Designing a nanobody against a bacterial DUF3788 domain-containing protein

This site asks a binder to satisfy two kinds of chemistry at once. Its strands carry aromatic and aliphatic side chains that favor burial, while charged residues and exposed backbone groups nearby need water or polar partners. The target is a bacterial DUF3788 domain-containing protein, and the binder is a nanobody. All structures and binding outcomes here come from computer prediction, not laboratory measurement.

Target sequence: MERPLLNDPNLPPDTVVLKKTLGRSHAAYEALAAGASGAGLEMSWRYYNDGKAWLCKVTHKKKTVFWLSVWDGLFKIGFHFTEKTRTGVAELDIDANIKSTFARAQAVGKLVSLGLDVRKKSQVRDVLTLAEYKKSLK

Starting nanobody: EVQLVESGGGLVQPGGSLRLSCAASGYFSTSRVNGWYRQAPGKGREFVAAIYPDGSTSYADSVKGRFTISRDNSKNTVYLQMNSLRAEDTAVYYCAAEGLFGSSDPYWGQGTQVTVSS

Modelled complex:
Amino acid sequence: MERPLLNDPNLPPDTVVLKKTLGRSHAAYEALAAGASGAGLEMSWRYYNDGKAWLCKVTHKKKTVFWLSVWDGLFKIGFHFTEKTRTGVAELDIDANIKSTFARAQAVGKLVSLGLDVRKKSQVRDVLTLAEYKKSLK
Amino acid sequence: EVQLVESGGGLVQPGGSLRLSCAASGYFSTSRVNGWYRQAPGKGREFVAAIYPDGSTSYADSVKGRFTISRDNSKNTVYLQMNSLRAEDTAVYYCAAEGLFGSSDPYWGQGTQVTVSS
Repeated sequence: MERPLLNDPNLPPDTVVLKKTLGRSHAAYEALAAGASGAGLEMSWRYYNDGKAWLCKVTHKKKTVFWLSVWDGLFKIGFHFTEKTRTGVAELDIDANIKSTFARAQAVGKLVSLGLDVRKKSQVRDVLTLAEYKKSLK
Repeated sequence: EVQLVESGGGLVQPGGSLRLSCAASGYFSTSRVNGWYRQAPGKGREFVAAIYPDGSTSYADSVKGRFTISRDNSKNTVYLQMNSLRAEDTAVYYCAAEGLFGSSDPYWGQGTQVTVSS
């Protein structure tokens, strides 16, 4: 069964927990956290009983920009766009594989999901570029 | 992978009601969009209803005021309450869930038949 790792509601993710779980990918997480702070984003961890995992909601002025979950050796980023706003993603200066995968994505209702598996610090630039685009939308 | 299982379909007379359920196994989260789609014989799959992470909902025009989507996160279950059913509501109903982080494709259930007939 596919699920995120931080599953103990009594063990909030701190630096020790995140470093242990992410391993080599912890440097990417630290770079993302620093970049998010510099971009005015707030990262809020909560334990969600429906998925039985700690998830990070990342907001700007209380609007959700993306979600972050922790997995064995990586973290996953999820963005929501609409059919109208997805077209701007194709124009971003980000990895072509992200754009091609997202071009094939199917909406559920009004929203289409863009997901990223992040392992390396070099990928953080693309996450922040996507976040800035998402922030610019109404 | 997430597995989605629909139930609650059946045969009902026009004007009747049914409640469909979609039980999810595996990772399931309020961060996801959940939806219902339907496919009538000889037609494409069409949107019926969705519930979003913020709790807001949307509906196809053909079902507004008659159908209600809801979610019980404690049971990993999404519901579709269908009232004032009409013959044109006859279809296989599929629940859908937004893909896991890192996936762009939705998960689909196997479907449950709803037949509105005298």

Numbering runs sequentially along each chain, not by an antibody scheme. Mutations are always in the binder, and each trial is compared with the current lead, initially the starting nanobody.

Trial 1. What does G26L + F101Y do in the binding loops CDR1 and CDR3?

Result: The variant ranks about the same, and the lead stands. Leu26 packs against target Met1, which glycine only grazed. Phe101 lay against target Trp67, Ser69 and Lys76, whereas the more polar tyrosine keeps only Lys76. Gain and loss may cancel.

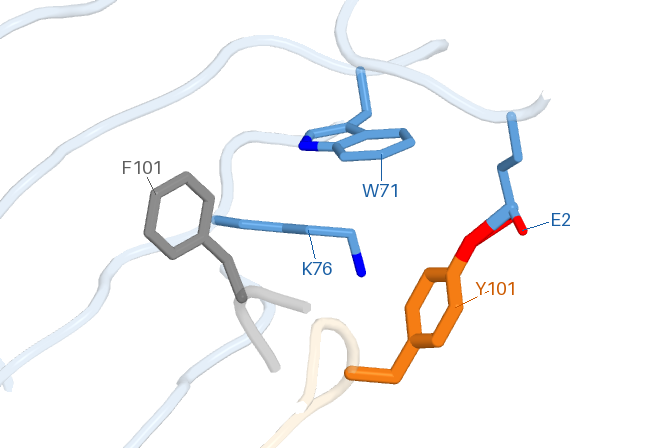
F101Y near target Glu2, Trp71 and Lys76, with the old binder overlaid on the new pose (old side chain gray, new orange, target blue). Here and below, any dashes link polar atoms that lie close in one sampled model; the description keeps to bonds found in a majority of the models.

Trial 2. How does N34W + S58Y + G102Y, one mutation per CDR, fare?

Result: It ranks far worse, with no reliable binding pose. Binder Asn34 skimmed target Val108, Ser58 rested on target Lys110, and Gly102 brushed target Ile77 and residues 115 to 117. Any of the new rings could crowd these places.

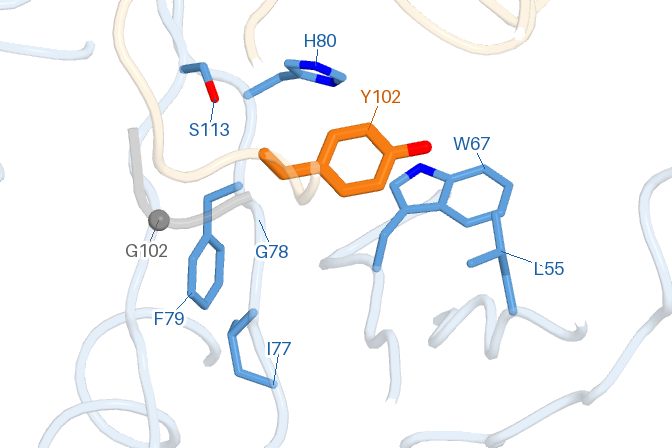
G102Y overlaid on the earlier pose, near target Trp67, Ile77 and His80.

Trial 3. What follows from A50E + F101Y + P106G in CDR2 and CDR3?

Result: It scores far below the lead, and its placement is uncertain. Binder Ala50 grazed target Gly109, and Pro106 packed on target Gln106 and Val108. Since trial 1 tolerated F101Y, suspicion falls on the added charge at 50 or the lost proline rigidity at 106.

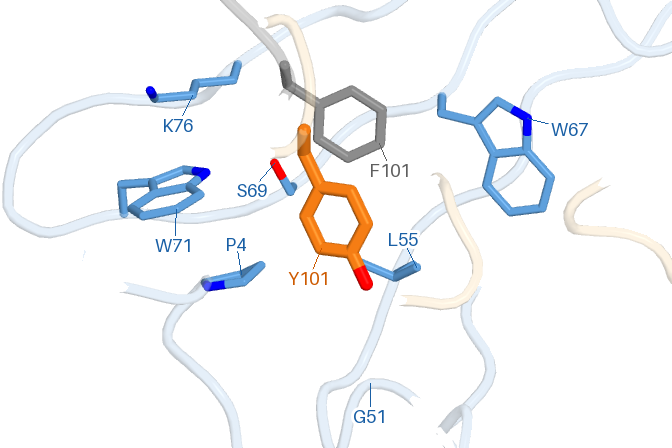
F101Y among target Leu55, Trp67, Ser69 and Lys76.

Trial 4. What about E98K + F101Y, both in CDR3?

Result: Binding is predicted to be far worse, and no convincing complex forms. Binder Glu98 packed against and hydrogen-bonded to target His80 and Ser113. A long, positive lysine may fit poorly there, making it a likelier cause than the previously tolerated tyrosine.

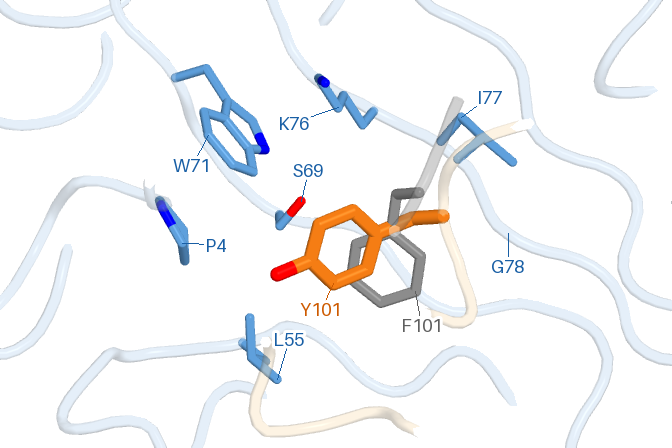
F101Y beside target Ser69, Trp71 and Lys76.

Trial 5. How does Y27V + S31N + Y107D, in CDR1 and CDR3, compare?

Result: It ranks worse. Binder Tyr27 covered target Arg3, Pro4 and Gly51, while the shorter valine only grazes target Asp50. Asn31 keeps serine's contact with target Trp67, and position 107 makes no lasting contact either way. The lost ring plausibly outweighs a new hydrogen bond from binder Ser104 to the target's Ser113 backbone.

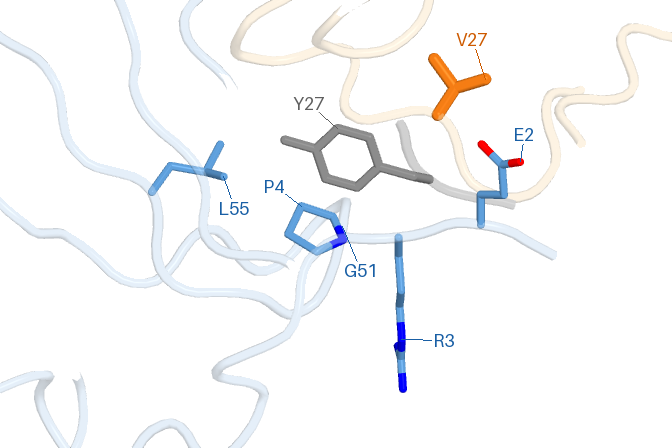
Y27V near target Arg3, Pro4 and Gly51.

Trial 6. What happens with Y27F + P106D, in CDR1 and CDR3?

Result: Affinity is expected to fall sharply, and the pose is unresolved. Position 27 keeps its ring but loses its hydroxyl. Aspartate replaces the proline that lay against target Val108, a poor chemical match, though either mutation could be responsible.

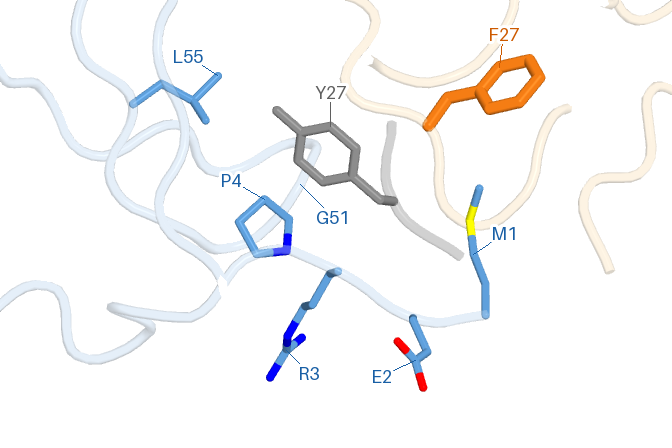
Y27F near target Met1, Arg3, Pro4 and Gly51.

Trial 7. Where does Y27D + P53A + F101W, spanning all three CDRs, rank?

Result: Far worse, without a dependable pose. Binder position 27 trades its packing ring for a charge, position 53 loses the proline that met target His80, and a larger ring must fit beside target Trp67 and Lys76. These effects cannot be separated.

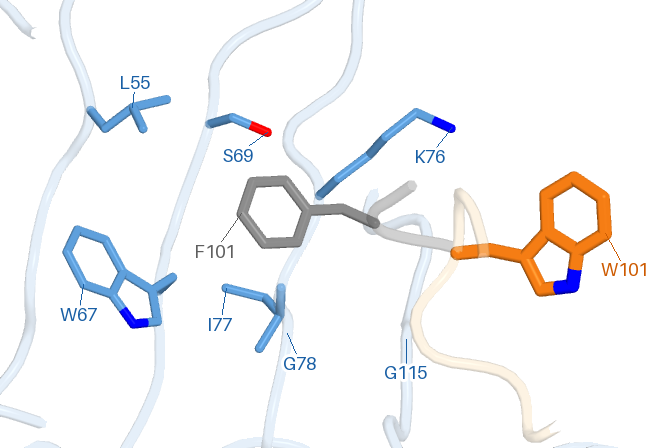
F101W overlaid on the earlier pose, near target Trp67, Ser69 and Lys76.

Trial 8. What does F28R + G102Y + Y107N do in CDR1 and CDR3?

Result: The variant scores far below the lead and finds no settled position. Binder Phe28 made a backbone hydrogen bond with target Gly51. Arginine could too, but may reshape the loop. Tyrosine may again crowd position 102, while Tyr107 had no steady target contact to lose.

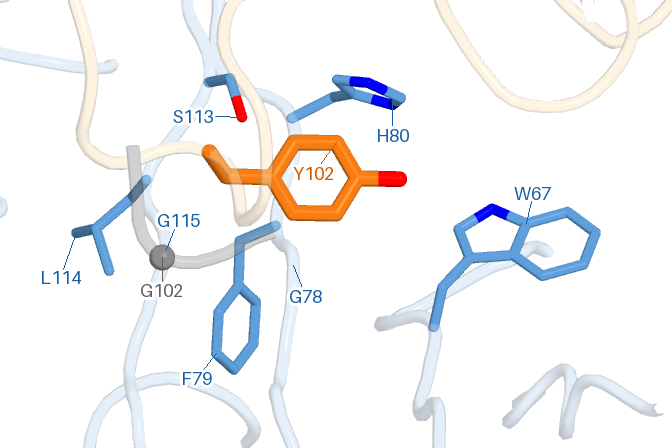
G102Y overlaid on the earlier pose, near target Trp67, His80 and Ser113.

Trial 9. How does Y52R + L100V + G102A, in CDR2 and CDR3, fare?

Result: It is predicted to bind far worse, with no trustworthy pose. Binder Tyr52 packed on target Lys110 and Leu111 and hydrogen-bonded to the Lys110 backbone; arginine would bring like charges together. Leu100 only brushed target Glu2. Even a methyl at 102 might be too much, but that is not tested alone.

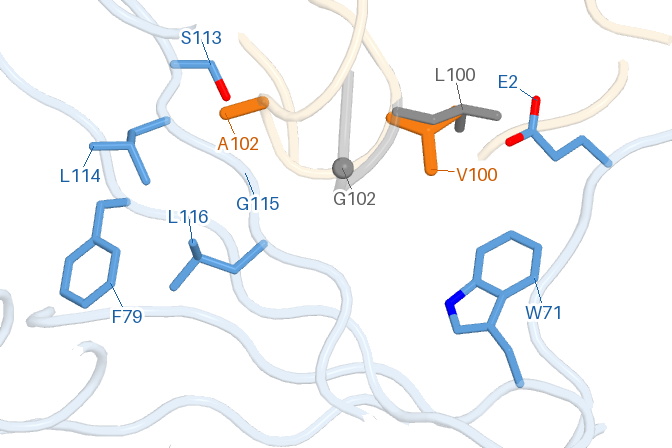
G102A and L100V overlaid on the earlier pose, near target Glu2, Trp71 and Gly115.

Trial 10. What comes of F28D + P53T, in CDR1 and CDR2?

Result: It ranks far worse and cannot be placed reliably. Aspartate puts a negative charge near target Asp50, which could disrupt the backbone bond to target Gly51. Threonine also replaces the proline that touched target His80.

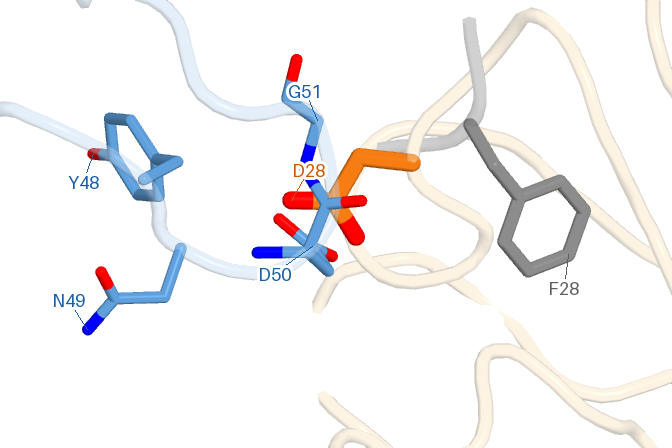
F28D overlaid on the earlier pose, near target Tyr48, Asp50 and Gly51.

Trial 11. What about F28R + G35Y, both in CDR1?

Result: A large drop in affinity is expected, and the binding mode is unclear. Binder Gly35 grazed target Val108, perhaps leaving no room for tyrosine. Both charges have now fared badly at 28, hinting that its nonpolar ring matters, though always alongside other mutations.

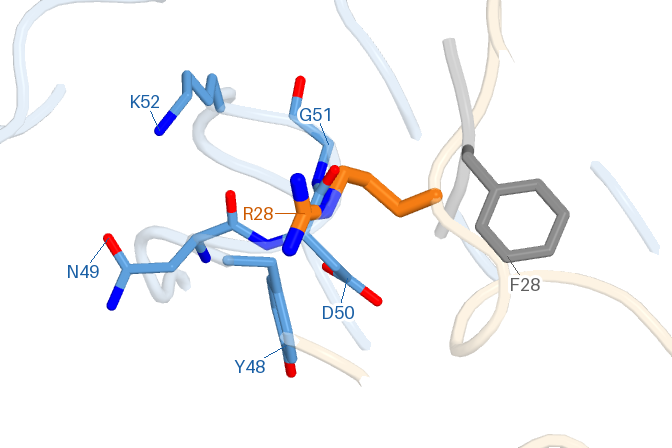
F28R overlaid on the earlier pose, near target Tyr48, Asp50 and Lys52.

Trial 12. Does it matter where CDR2 carries its tyrosine, as in Y52L + S58Y?

Result: The pair scores far below the lead, with no credible pose. Leucine cannot make Tyr52's side-chain hydrogen bond to the target's Lys110 backbone, and a ring at 58 may be too bulky where serine met that lysine.

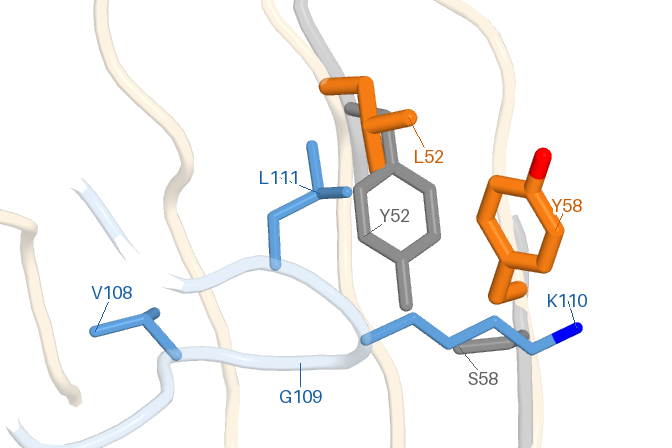
Y52L and S58Y beside target Gly109, Lys110 and Leu111.

Trial 13. How does S31L + P53T + S58E, in CDR1 and CDR2, compare?

Result: It ranks better and becomes the current lead, carrying all three mutations forward. The contacts do not explain why. Binder positions 31 and 53 lose their packing on target Trp67 and His80, as do Phe101 on target Lys76 and Ser104 on target Ala105. Glu58 keeps serine's contact with target Lys110, so charge attraction is a possible contributor. Tolerance of P53T here points to F28D as the trouble in trial 10.

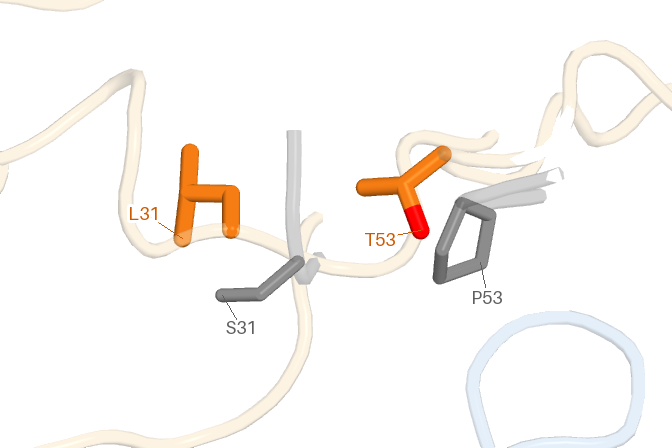
S31L and P53T, with the old binder overlaid on the new pose and no target residue close enough to draw.

Trial 14. What does S29F + S103G + S104T do in CDR1 and CDR3?

Result: It scores level with the current lead and is not kept. Phe29 brushes target Asp50, where serine had no steady contact. Position 103 still skims target Ser113 and Gly115. Thr104 exchanges serine's hydrogen bond to the target's Ser113 backbone for packing on target Ala105, perhaps an even trade.

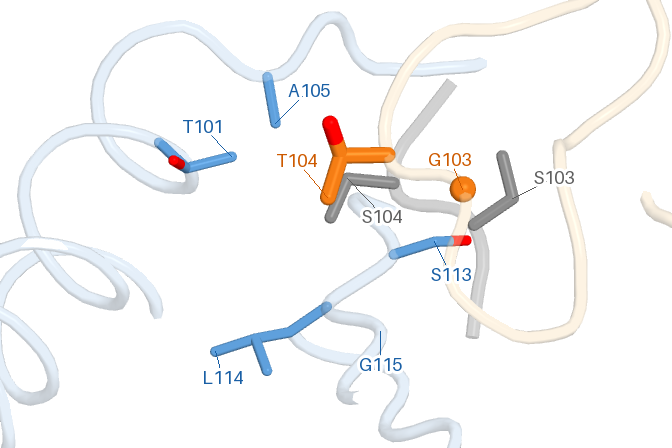
S104T and S103G near target Ala105, Ser113 and Gly115.

Trial 15. What follows from Y27R + G102L + S103L, in CDR1 and CDR3?

Result: Predicted binding is far worse, and no firm pose emerges. In this lead, Tyr27 packs on target Gly51 and hydrogen-bonds to its backbone, an arrangement a flexible arginine may not reproduce. The leucines add bulk where small residues skirt the target strand around Gly115.

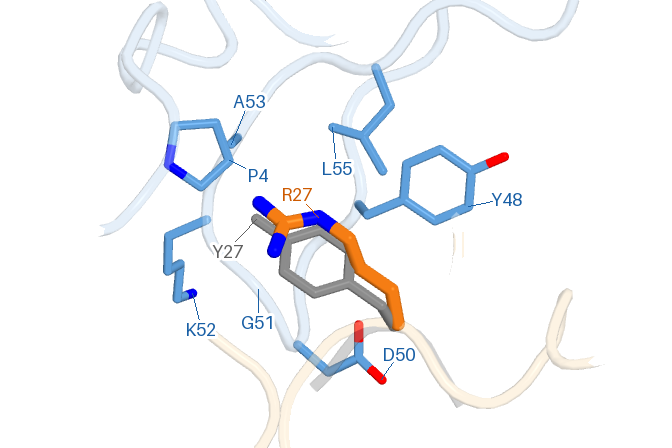
Y27R overlaid on the earlier pose, near target Pro4, Asp50 and Gly51.

Trial 16. How does Y27Q + A97M, in CDR1 and CDR3, fare?

Result: It ranks far worse. Gln27 rests on target Met1, giving up tyrosine's packing and hydrogen bond at target Gly51. Met97, like alanine, only grazes target Val108. The lost tyrosine is the visible suspect, although methionine could also strain the loop.

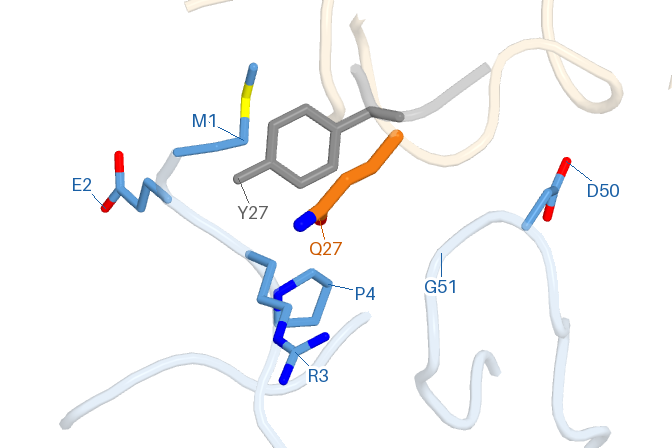
Y27Q near target Met1, Pro4 and Gly51, with the old binder overlaid on the new pose.

Trial 17. What happens with G26N + T30R, both in CDR1?

Result: The pair is expected to reduce affinity. Neither original residue has a steady contact in this lead. Asn26 now brushes target Met1, and Arg30 only grazes target Asp50 despite their opposite charges. These faint contacts leave the decline unexplained.

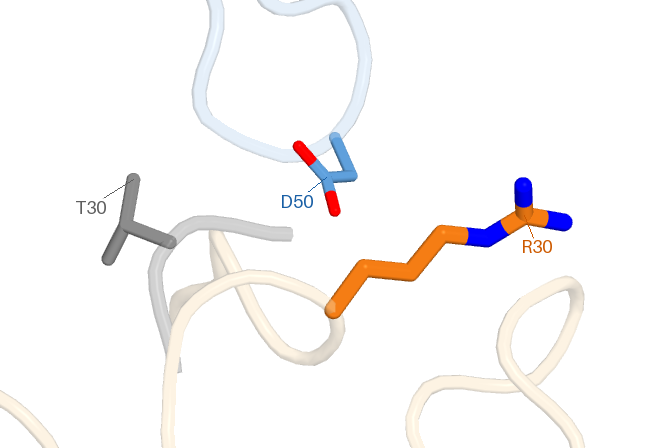
T30R near target Asp50, with the old binder overlaid on the new pose.

Trial 18. Where does S29F + E98L, in CDR1 and CDR3, stand?

Result: It scores above the current lead, and both mutations are kept. In that lead, Glu98 packed on target His80 and Leu111 without its original hydrogen bonds. Leucine keeps this packing and adds target Val108, Val112 and Ser113, probably suiting the largely nonpolar patch better than a charge. Elsewhere, binder Gln3 gains contact with target Met1, and binder Leu31 and Leu100 with target Trp67. Phe29 merely brushes target Asp50, as in trial 14, so E98L is the likelier contributor, though it is not isolated.

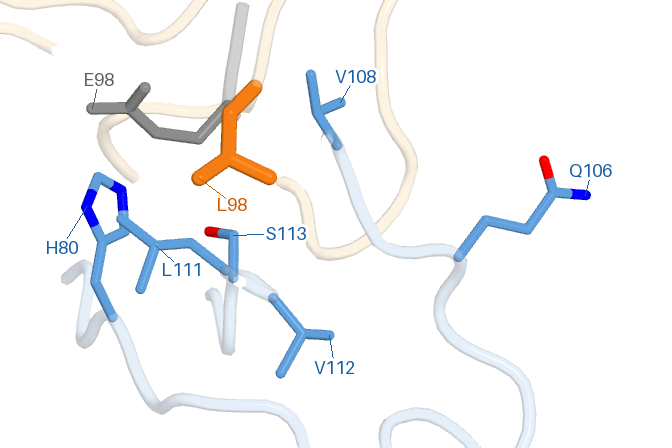
E98L among target His80, Val108, Leu111, Val112 and Ser113.

The best design overall carries S29F + S31L + P53T + S58E + E98L. It ranks far better than the start, and its interface is predicted with confidence.

Final nanobody: EVQLVESGGGLVQPGGSLRLSCAASGYFFTLRVNGWYRQAPGKGREFVAAIYTDGSTEYADSVKGRFTISRDNSKNTVYLQMNSLRAEDTAVYYCAALGLFGSSDPYWGQGTQVTVSS

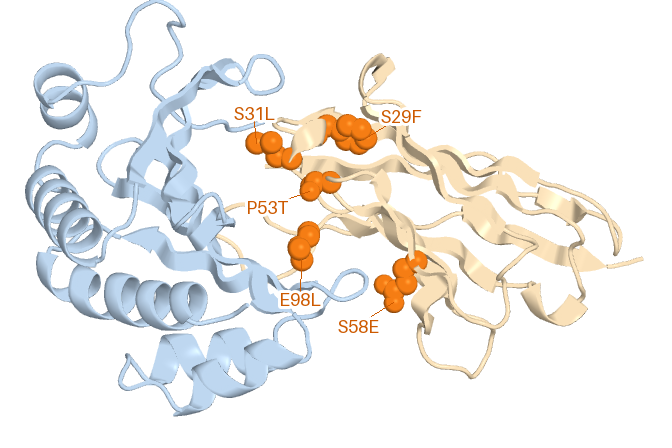
The whole final complex, with the target pale blue, the binder pale orange and the mutated side chains as orange spheres.

For this target, the predictions favor nonpolar packing supported by backbone hydrogen bonds. In CDR3, binder Leu98 fills the patch around target His80, Val108 and Leu111, and Pro106 also covers Val108. Phe101 lies among target Leu55, Trp71 and Lys76. Small residues follow the target's strands: Gly99 bonds to target His80 and Ser113, Gly102 pairs with the Ile77 backbone, and Ser103 and Ser104 bond to Ser113.

In CDR1, the favored side chains are tyrosine at 27, against the target's N-terminus and Gly51, and phenylalanine at 28, against target Tyr48 and Leu55. Binder Thr30 hydrogen-bonds to target Asp50, and Leu31 covers target Trp67. The target loop from Ala107 to Lys110 offers backbone partners to binder Tyr37 and Tyr52, while its lysine appears to suit glutamate at 58.

The predictions argue against replacing binder Tyr27, Phe28, Tyr52 or Pro106, enlarging Gly102, or placing tyrosine at 58 or lysine at 98. Each warning rests on combined mutations, so the harm from any single one remains an inference.